# An antibody Fv against a Flavobacteriaceae acyl-CoA-binding protein

The starting design was an antibody Fv that sat across the helices of a Flavobacteriaceae acyl-CoA-binding protein and reached an adjoining loop.

Target: MNRAFDEAVRLASNTAKKLPPDIRLALYARYKHATQRNHIVAFDQLADNDLRGAFKYNAMIQVRGLSITEAKVEYIDLVNMHIRD

Starting design: VH: DVQLQESGPSLVKPSQTLSLTCSVTGDSITSGSWSWIRKFPGNRLEYMGYVDDDGTPYYNPSLKSRISITRDTSKNQYYLDLNSVTTEDTATYYCANYFLTYWGQGTLVTVSA VL: DIVLTQSPATLSVTPGNSVSLSCRASQSVIIFLHWYQQKSHESPRLLIKYASQLESGIPSRFRGRGRGTRFRLSINSVETEDFGMYFCQQSVTRSRTFGGGTKLEIK

Folding the sequences together gives this model.
């Protein structure tokens, strides 16, 4: 699991592909959840675009019920669908 | 409050290009991505594609190379061009934001000789 | 390409009763499954996003659940304003496919 997740993270970090907006948010949320960096940023601290902050907040809510392993599996699935050739 | 409005011809002849405009008010089209969707007779919906915040389009593979989605940021408009239409392209055409939370009213385009 | 199959095609219900609509995906869409209502002569209206998140302004009698390939939309105590078409839609791939729809009609 961790080896496959680490490879998926490397692929996502190195890709030149532009991902759909909700897929980018889904990868962001699953990465933060899987690495335990899942503090929710206060919306008033996202002053330059509340809409972007609201999307990030909604994406983080989606992952609250996932285990770390489930977040890694879904991250890998999304990378395989959108990034891996 | 974001509003979208489709405009263009209601009748197009077979083999011609169907061209529609979506006018967006209440938000800049550079702040997000913008979609075209159509509804065929018989209540079937098809997602046609979108243009992203930097102007790069993404198309449903079912439309192959017949489709073009472009924008004009100075007019706050984006456009649908569908080439080589047939009667099977008769549908109500909608513009919408990427997340499909704001929709235009829709415009019926009939493809007929 | 991902096919979304909605069942039943038509559902007749007396107002006040509850219903459940099904959407099945040919491949996993994770939670990237959304539900829309479309009434005659109106544009589609988003009800549920990401399988289970109620859109702002949508009555709480609507509830979504599911993950992977099987999804359901429930409507508790159907009201007369709820009759119309219901579509599921996936966003896990760029084709962003819609289901064939379920018509909810008065019994």
């Amino acid at each position: 699991m961790n080896r496959a997740f680490d490879e998926a993270v490397r692929l996502a970090s190195n890709t030149a592909k532009k991902l759909p907006p909700d897929i980018r948010l889904a990868l962001y949320a699953r990465y933060k959840h899987a690495t335990q960096r899942n503090h929710i940023v206060a919306f008033d601290q996202l002053a330059d675009n509340d809409l972007r902050g609201a999307f990030k907040y909604n994406a983080m809510i989606q992952v609250r019920g996932l285990s770390i392993t489930e977040a890694k599996v879904e991250y890998i699935d999304l990378v395989n669908m959108h990034i891996r050739d | 409050d974001v509003q979208l409005q489709e405009s263009g011809p209601s009748l197009v002849k077979p083999s011609q290009t169907l061209s529609l405009t979506c006018s967006v008010t209440g938000d800049s089209i550079t702040s997000g991505s913008w979609s075209w969707i159509r509804k065929f007779p018989g209540n079937r919906l098809e997602y046609m594609g979108y243009v992203d915040d930097d102007g790069t389009p993404y198309y449903n593979p079912s439309l192959k190379s017949r489709i073009s989605i472009t924008r004009d940021t100075s007019k706050n408009q984006y456009y649908l061009d569908l080439n080589s239409v047939t009667t099977e392209d008769t549908a109500t055409y909608y513009c919408a934001n990427y997340f499909l939370t704001y929709w235009g009213q829709g415009t019926l385009v009939t493809v007929s000789a | 390409d991902i096919v979304l199959t909605q069942s039943p095609a038509t559902l007749s219900v007396t107002p006040g009763n509850s219903v459940s609509l099904s959407c099945r995906a040919s491949q996993s869409v994770i939670i990237f499954l959304h539900w829309y209502q479309q009434k005659s002569h109106e544009s589609p209206r988003l009800l549920i996003k990401y399988a289970s998140q109620l859109e702002s302004g949508i009555p709480s009698r609507f509830r979504g659940r599911g993950r992977g390939t099987r999804f359901r939309l429930s409507i508790n105590s159907v009201e007369t304003e709820d009759f119309g078409m219901y579509f599921c839609q996936q966003s896990v791939t760029r084709s962003r496919t819609f289901g064939g729809g379920t018509k909810l009609e008065i019994k």

Numbering is sequential along each chain; binder residues carry VH or VL, and unprefixed residues are the target's. All structures and outcomes here came from computation, not measurement.

VH D52, VH D53 and VH D54 formed salt bridges with K18 in the target loop. VH Y98, VH F99, VL Y50 and VL S91 surrounded D22, while CDR-L1 lay against the helices bearing A26, Q62 and L78.

## The K18 loop and the rings around D22

Mutant 1 combined Y to G at VH position 58 with F to L at VH position 99. The verdict was a predicted loss against the starting design. Glycine gave up a hydrogen bond to the K18 backbone, and leucine reached F55 but no longer D22. The VH D53 salt bridge and the VL S91 hydrogen bond to D22 also disappeared, and new packing on K18 and N58 apparently did not compensate.

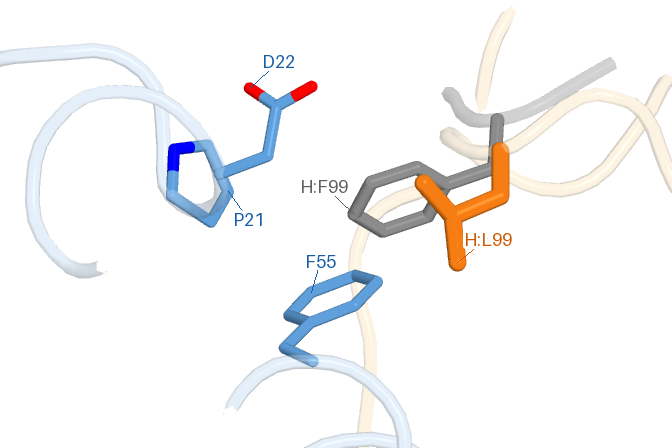
F to L at VH position 99, with the old side chain gray, the new one orange, and target P21, D22 and F55 blue. Throughout, dashed lines are the polar contacts of just the one model drawn; the text counts only contacts that most of the models share.

Mutant 2, with D to Q at VH position 54 and R to K at VL position 94, was a weaker predicted binder than the running best. The aspartate had paired with K18, while the arginine had hydrogen-bonded to its backbone and rested on P20. No reliable pose emerged, so a loosened hold on this loop was only an inference.

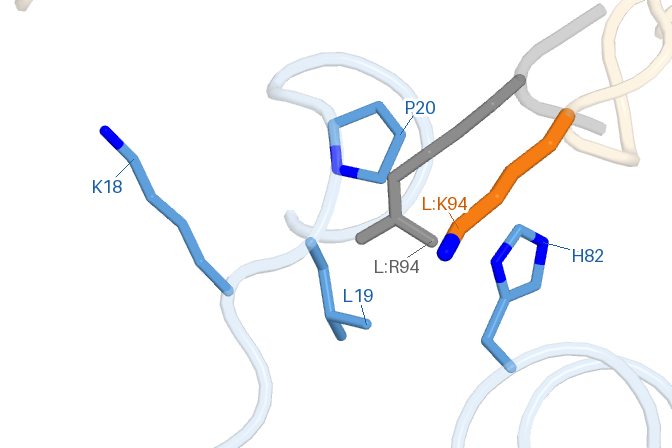
R to K at VL position 94, near target K18, P20 and H82.

In mutant 3, introducing Y to R at VH position 98 and F to W at VH position 99 sharply lowered predicted affinity. The original rings had covered P21, D22 and F55, with the tyrosine hydrogen-bonding to D22. The mutant could not be placed confidently; a flexible cation and a bulkier ring may have fitted this patch poorly.

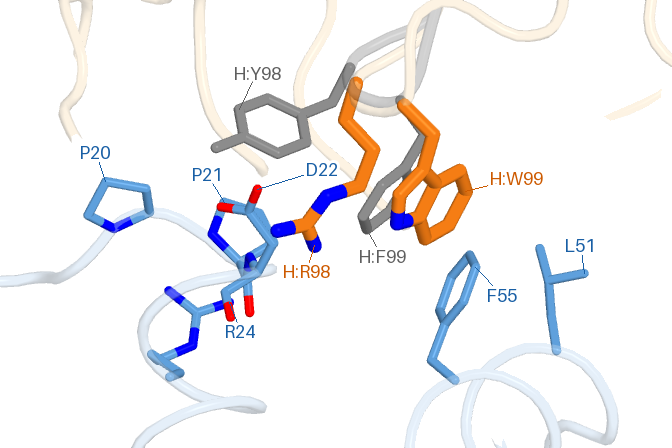
Y to R at VH position 98 and F to W at VH position 99, overlaid on the earlier pose near target P21, D22 and F55.

Mutant 4 combined D to S at VH position 52, D to N at VH position 54 and Y to W at VL position 50. The verdict was a large predicted loss, with no dependable pose. Two charged partners of K18 were gone and the ring against D22 and Q62 had grown; either change could have been responsible.

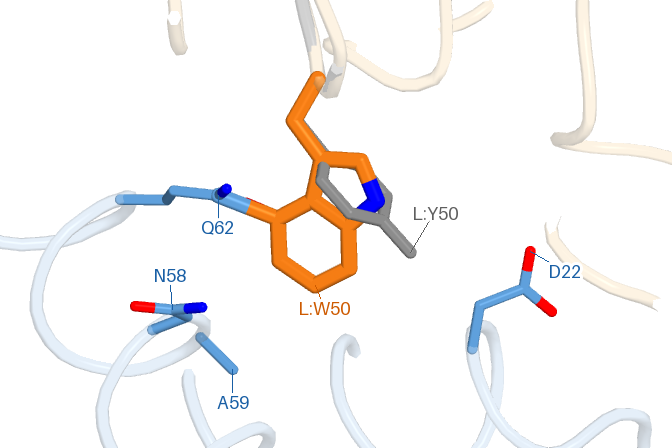
Y to W at VL position 50, near target D22, N58 and Q62.

## P20 and the E74–L78 surface

Mutant 5, with Y to L at VH position 50, Y to R at VH position 98 and I to F at VL position 31, was a far weaker predicted binder. The original residues had, respectively, grazed P20, hydrogen-bonded to D22 and leaned on Q62. Its pose was uncertain. Arginine at VH position 98, shared with mutant 3, was a suspect but was never tested alone.

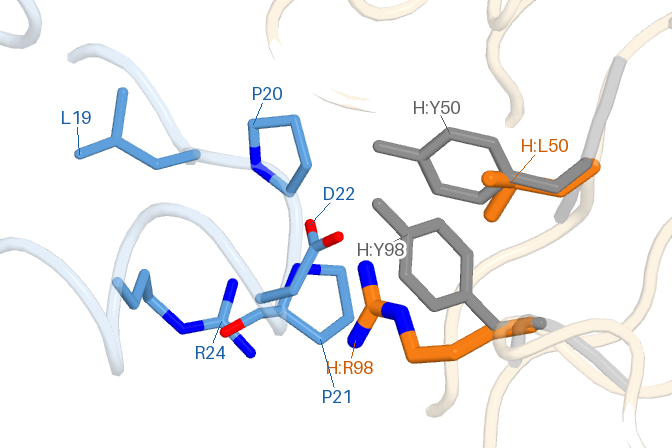
Y to R at VH position 98 and Y to L at VH position 50, overlaid on the earlier pose near target P20, P21 and D22.

In mutant 6, introducing Y to R at VH position 50 and I to P at VL position 30 greatly lowered predicted affinity and left no trustworthy pose. Proline may have distorted the loop where isoleucine had covered E74 and L78, and arginine may have been ill suited to nonpolar P20.

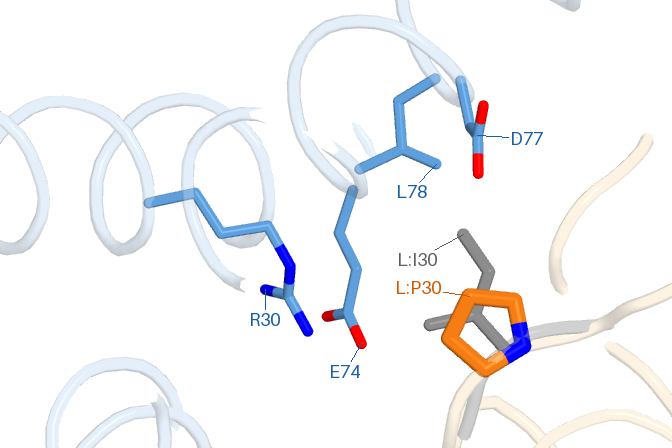
I to P at VL position 30, overlaid on the earlier pose near target E74 and L78.

Mutant 7 combined Y to W at VH position 50 with T to V at VL position 93. The predicted verdict was neutral. Tryptophan met P20 more fully, without evident benefit, and valine, like threonine, only brushed H82. Neither replacement was kept.

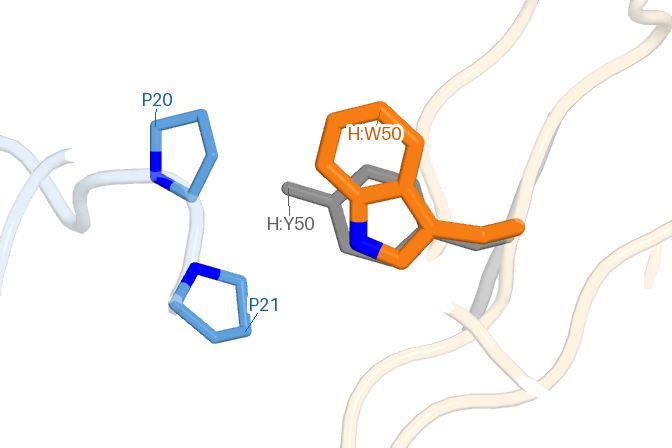
Y to W at VH position 50, beside target P20 and P21.

Mutant 8, with D to T at VH position 54 and I to G at VL position 30, was a much weaker predicted binder than the running best, still the starting design. Its placement was unresolved, but threonine lacked the charge to pair with K18, and glycine had no side chain to cover E74 and L78.

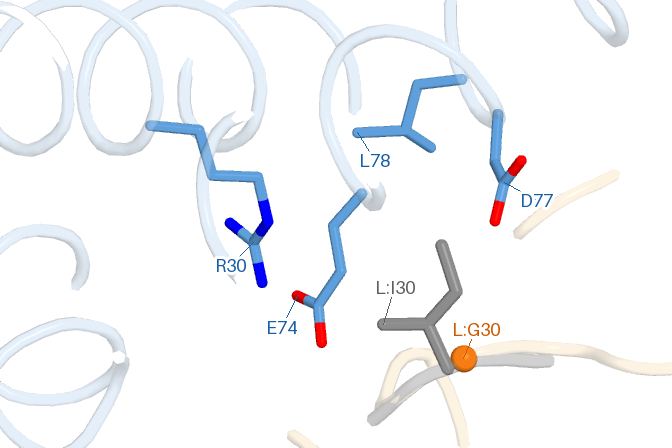
I to G at VL position 30, near target E74 and L78.

## The VL loops against I23, A26 and M81

In mutant 9, introducing G to S at VH position 32, T to D at VH position 56 and F to L at VL position 32 raised predicted affinity, making this the running best. The serine made no lasting contact, and the aspartate only skimmed K18. Phenylalanine had pressed on I23, A26 and L78, whereas leucine lightly touched the first two. Elsewhere, VL R96 gained a salt bridge with D22 and VL Q53 met I61. The smaller side chain may have let VL settle differently, although no replacement was isolated.

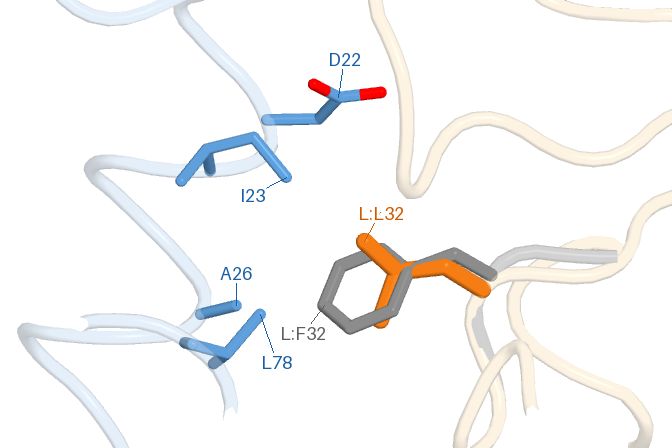
F to L at VL position 32, near target I23, A26 and L78.

Mutant 10 added V to I at VL position 92 and R to L at VL position 94. The verdict was a predicted gain, and both were carried forward. Isoleucine kept the M81 contact and backbone hydrogen bond to H82 while also reaching L78. Leucine surrendered the hydrogen bond to K18 and only grazed P20. The added hydrophobic packing plausibly outweighed those losses.

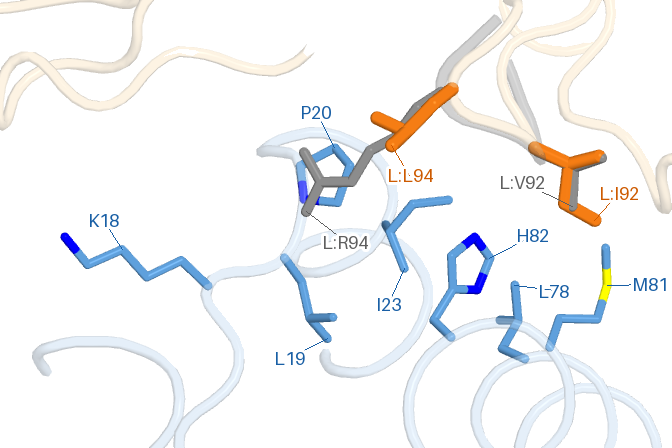
V to I at VL position 92 and R to L at VL position 94, near target K18, P20, L78 and M81.

Mutant 11, with Y to A at VH position 50, D to S at VH position 56 and L to F at VL position 32, was a far weaker predicted binder than the running best. VH Y50 had by now settled against P20, a contact alanine lost, and serine dropped the light touch on K18. Phenylalanine regained A26 and L78. VH D52 gained a salt bridge with R24, but VH D53 approached the target's D50, suggesting a shifted loop and some repulsion.

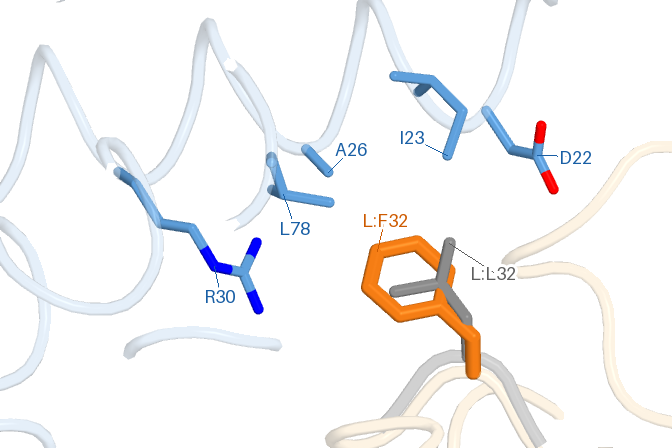
L to F at VL position 32, near target I23, A26 and L78.

In mutant 12, introducing I to V at VL position 30, Y to F at VL position 50 and L to G at VL position 94 sharply lowered predicted affinity. Valine kept E74 but lost L78, and both the glycine and VH Y98 lost touch with P20. Phenylalanine preserved the contacts with D22 and Q62. Thinner packing at two nonpolar sites was a plausible cause, though the missing hydroxyl could also have mattered.

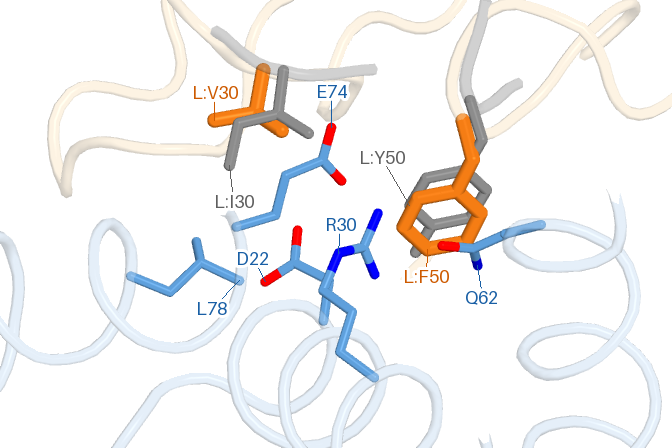
Y to F at VL position 50 and I to V at VL position 30, near target D22, Q62, E74 and L78.

## CDR-H3 against P21 and D22

Mutant 13 combined S to Q at VH position 31, Y to K at VH position 98 and Y to L at VL position 50. The verdict was a large predicted loss, without a reliable pose. The serine had made no stable contact, so removal of two rings flanking D22 seemed the likelier cause.

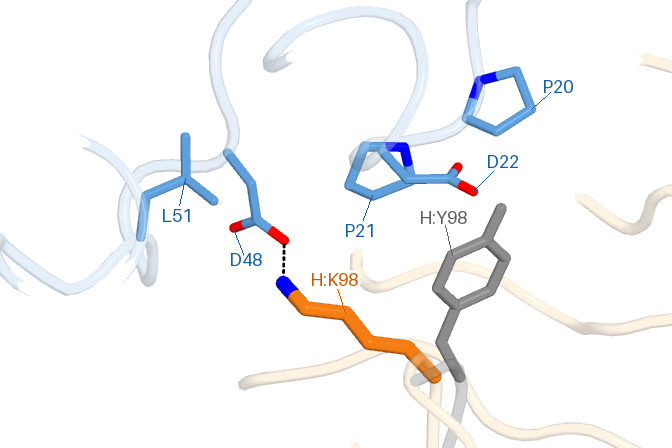
Y to K at VH position 98, near target P20, P21 and D22.

Mutant 14, with Y to G at VH position 58, F to R at VH position 99 and I to Q at VL position 92, was a much weaker predicted binder. The tyrosine had only brushed K18, but the phenylalanine had covered P21, D22, L25 and F55, and the isoleucine L78 and M81. No convincing pose emerged; polar side chains probably suited these largely hydrophobic patches poorly.

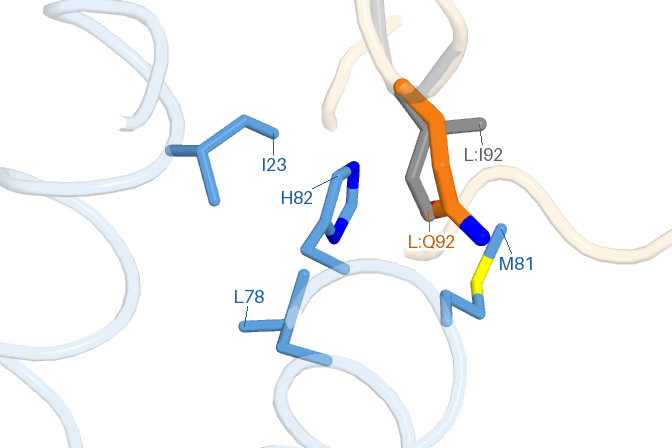
I to Q at VL position 92, overlaid on the earlier pose near target L78, M81 and H82.

In mutant 15, introducing D to L at VH position 56, Y to D at VH position 98 and I to V at VL position 31 lowered predicted affinity. Leucine lost the slight K18 contact, while valine retained Q62. Aspartate kept none of tyrosine's contacts with P20, P21 and D22, perhaps because it was shorter and repelled by D22. VH F99 also left P21, and new VL R67 contacts with Q62 and L66 apparently fell short of compensating.

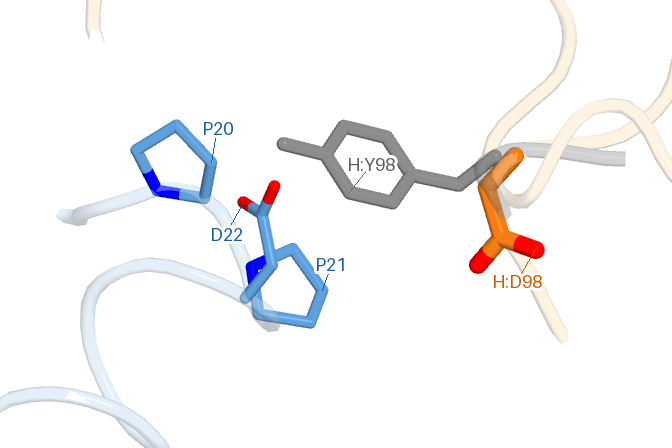
Y to D at VH position 98, near target P20, P21 and D22.

## The whole interface

Mutant 10 was the best design overall, predicted to bind far better than the start. Its new residues were VH S32, VH D56, VL L32, VL I92 and VL L94.

Final design: VH: DVQLQESGPSLVKPSQTLSLTCSVTGDSITSSSWSWIRKFPGNRLEYMGYVDDDGDPYYNPSLKSRISITRDTSKNQYYLDLNSVTTEDTATYYCANYFLTYWGQGTLVTVSA VL: DIVLTQSPATLSVTPGNSVSLSCRASQSVIILLHWYQQKSHESPRLLIKYASQLESGIPSRFRGRGRGTRFRLSINSVETEDFGMYFCQQSITLSRTFGGGTKLEIK

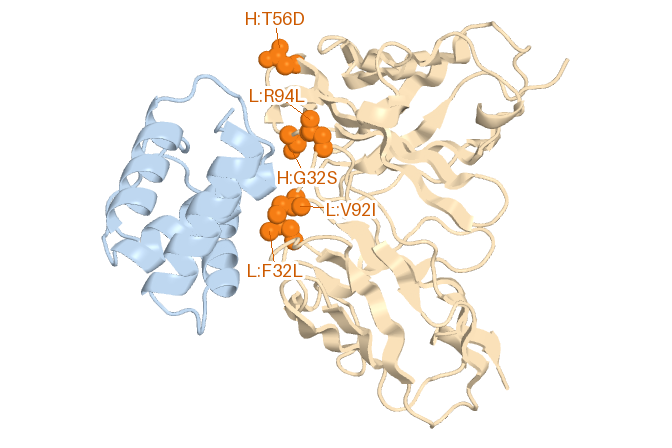
The final complex, with the target pale blue, the binder pale orange and the replaced side chains as orange spheres.

The predictions favored a binder that enclosed D22 with aromatic rings (VH Y98, VH F99 and VL Y50) and polar partners (VL S91 and VL R96). They favored isoleucines at VL positions 30 and 92 against L78, leucine at VL position 32, a ring at VH position 50 beside P20, and salt bridges from VH D54 to K18 and VL R67 to E74. Although replacements always came in groups, the results argued against charging the CDR-H3 aromatic positions, neutralizing VH D54 or trimming VL I30.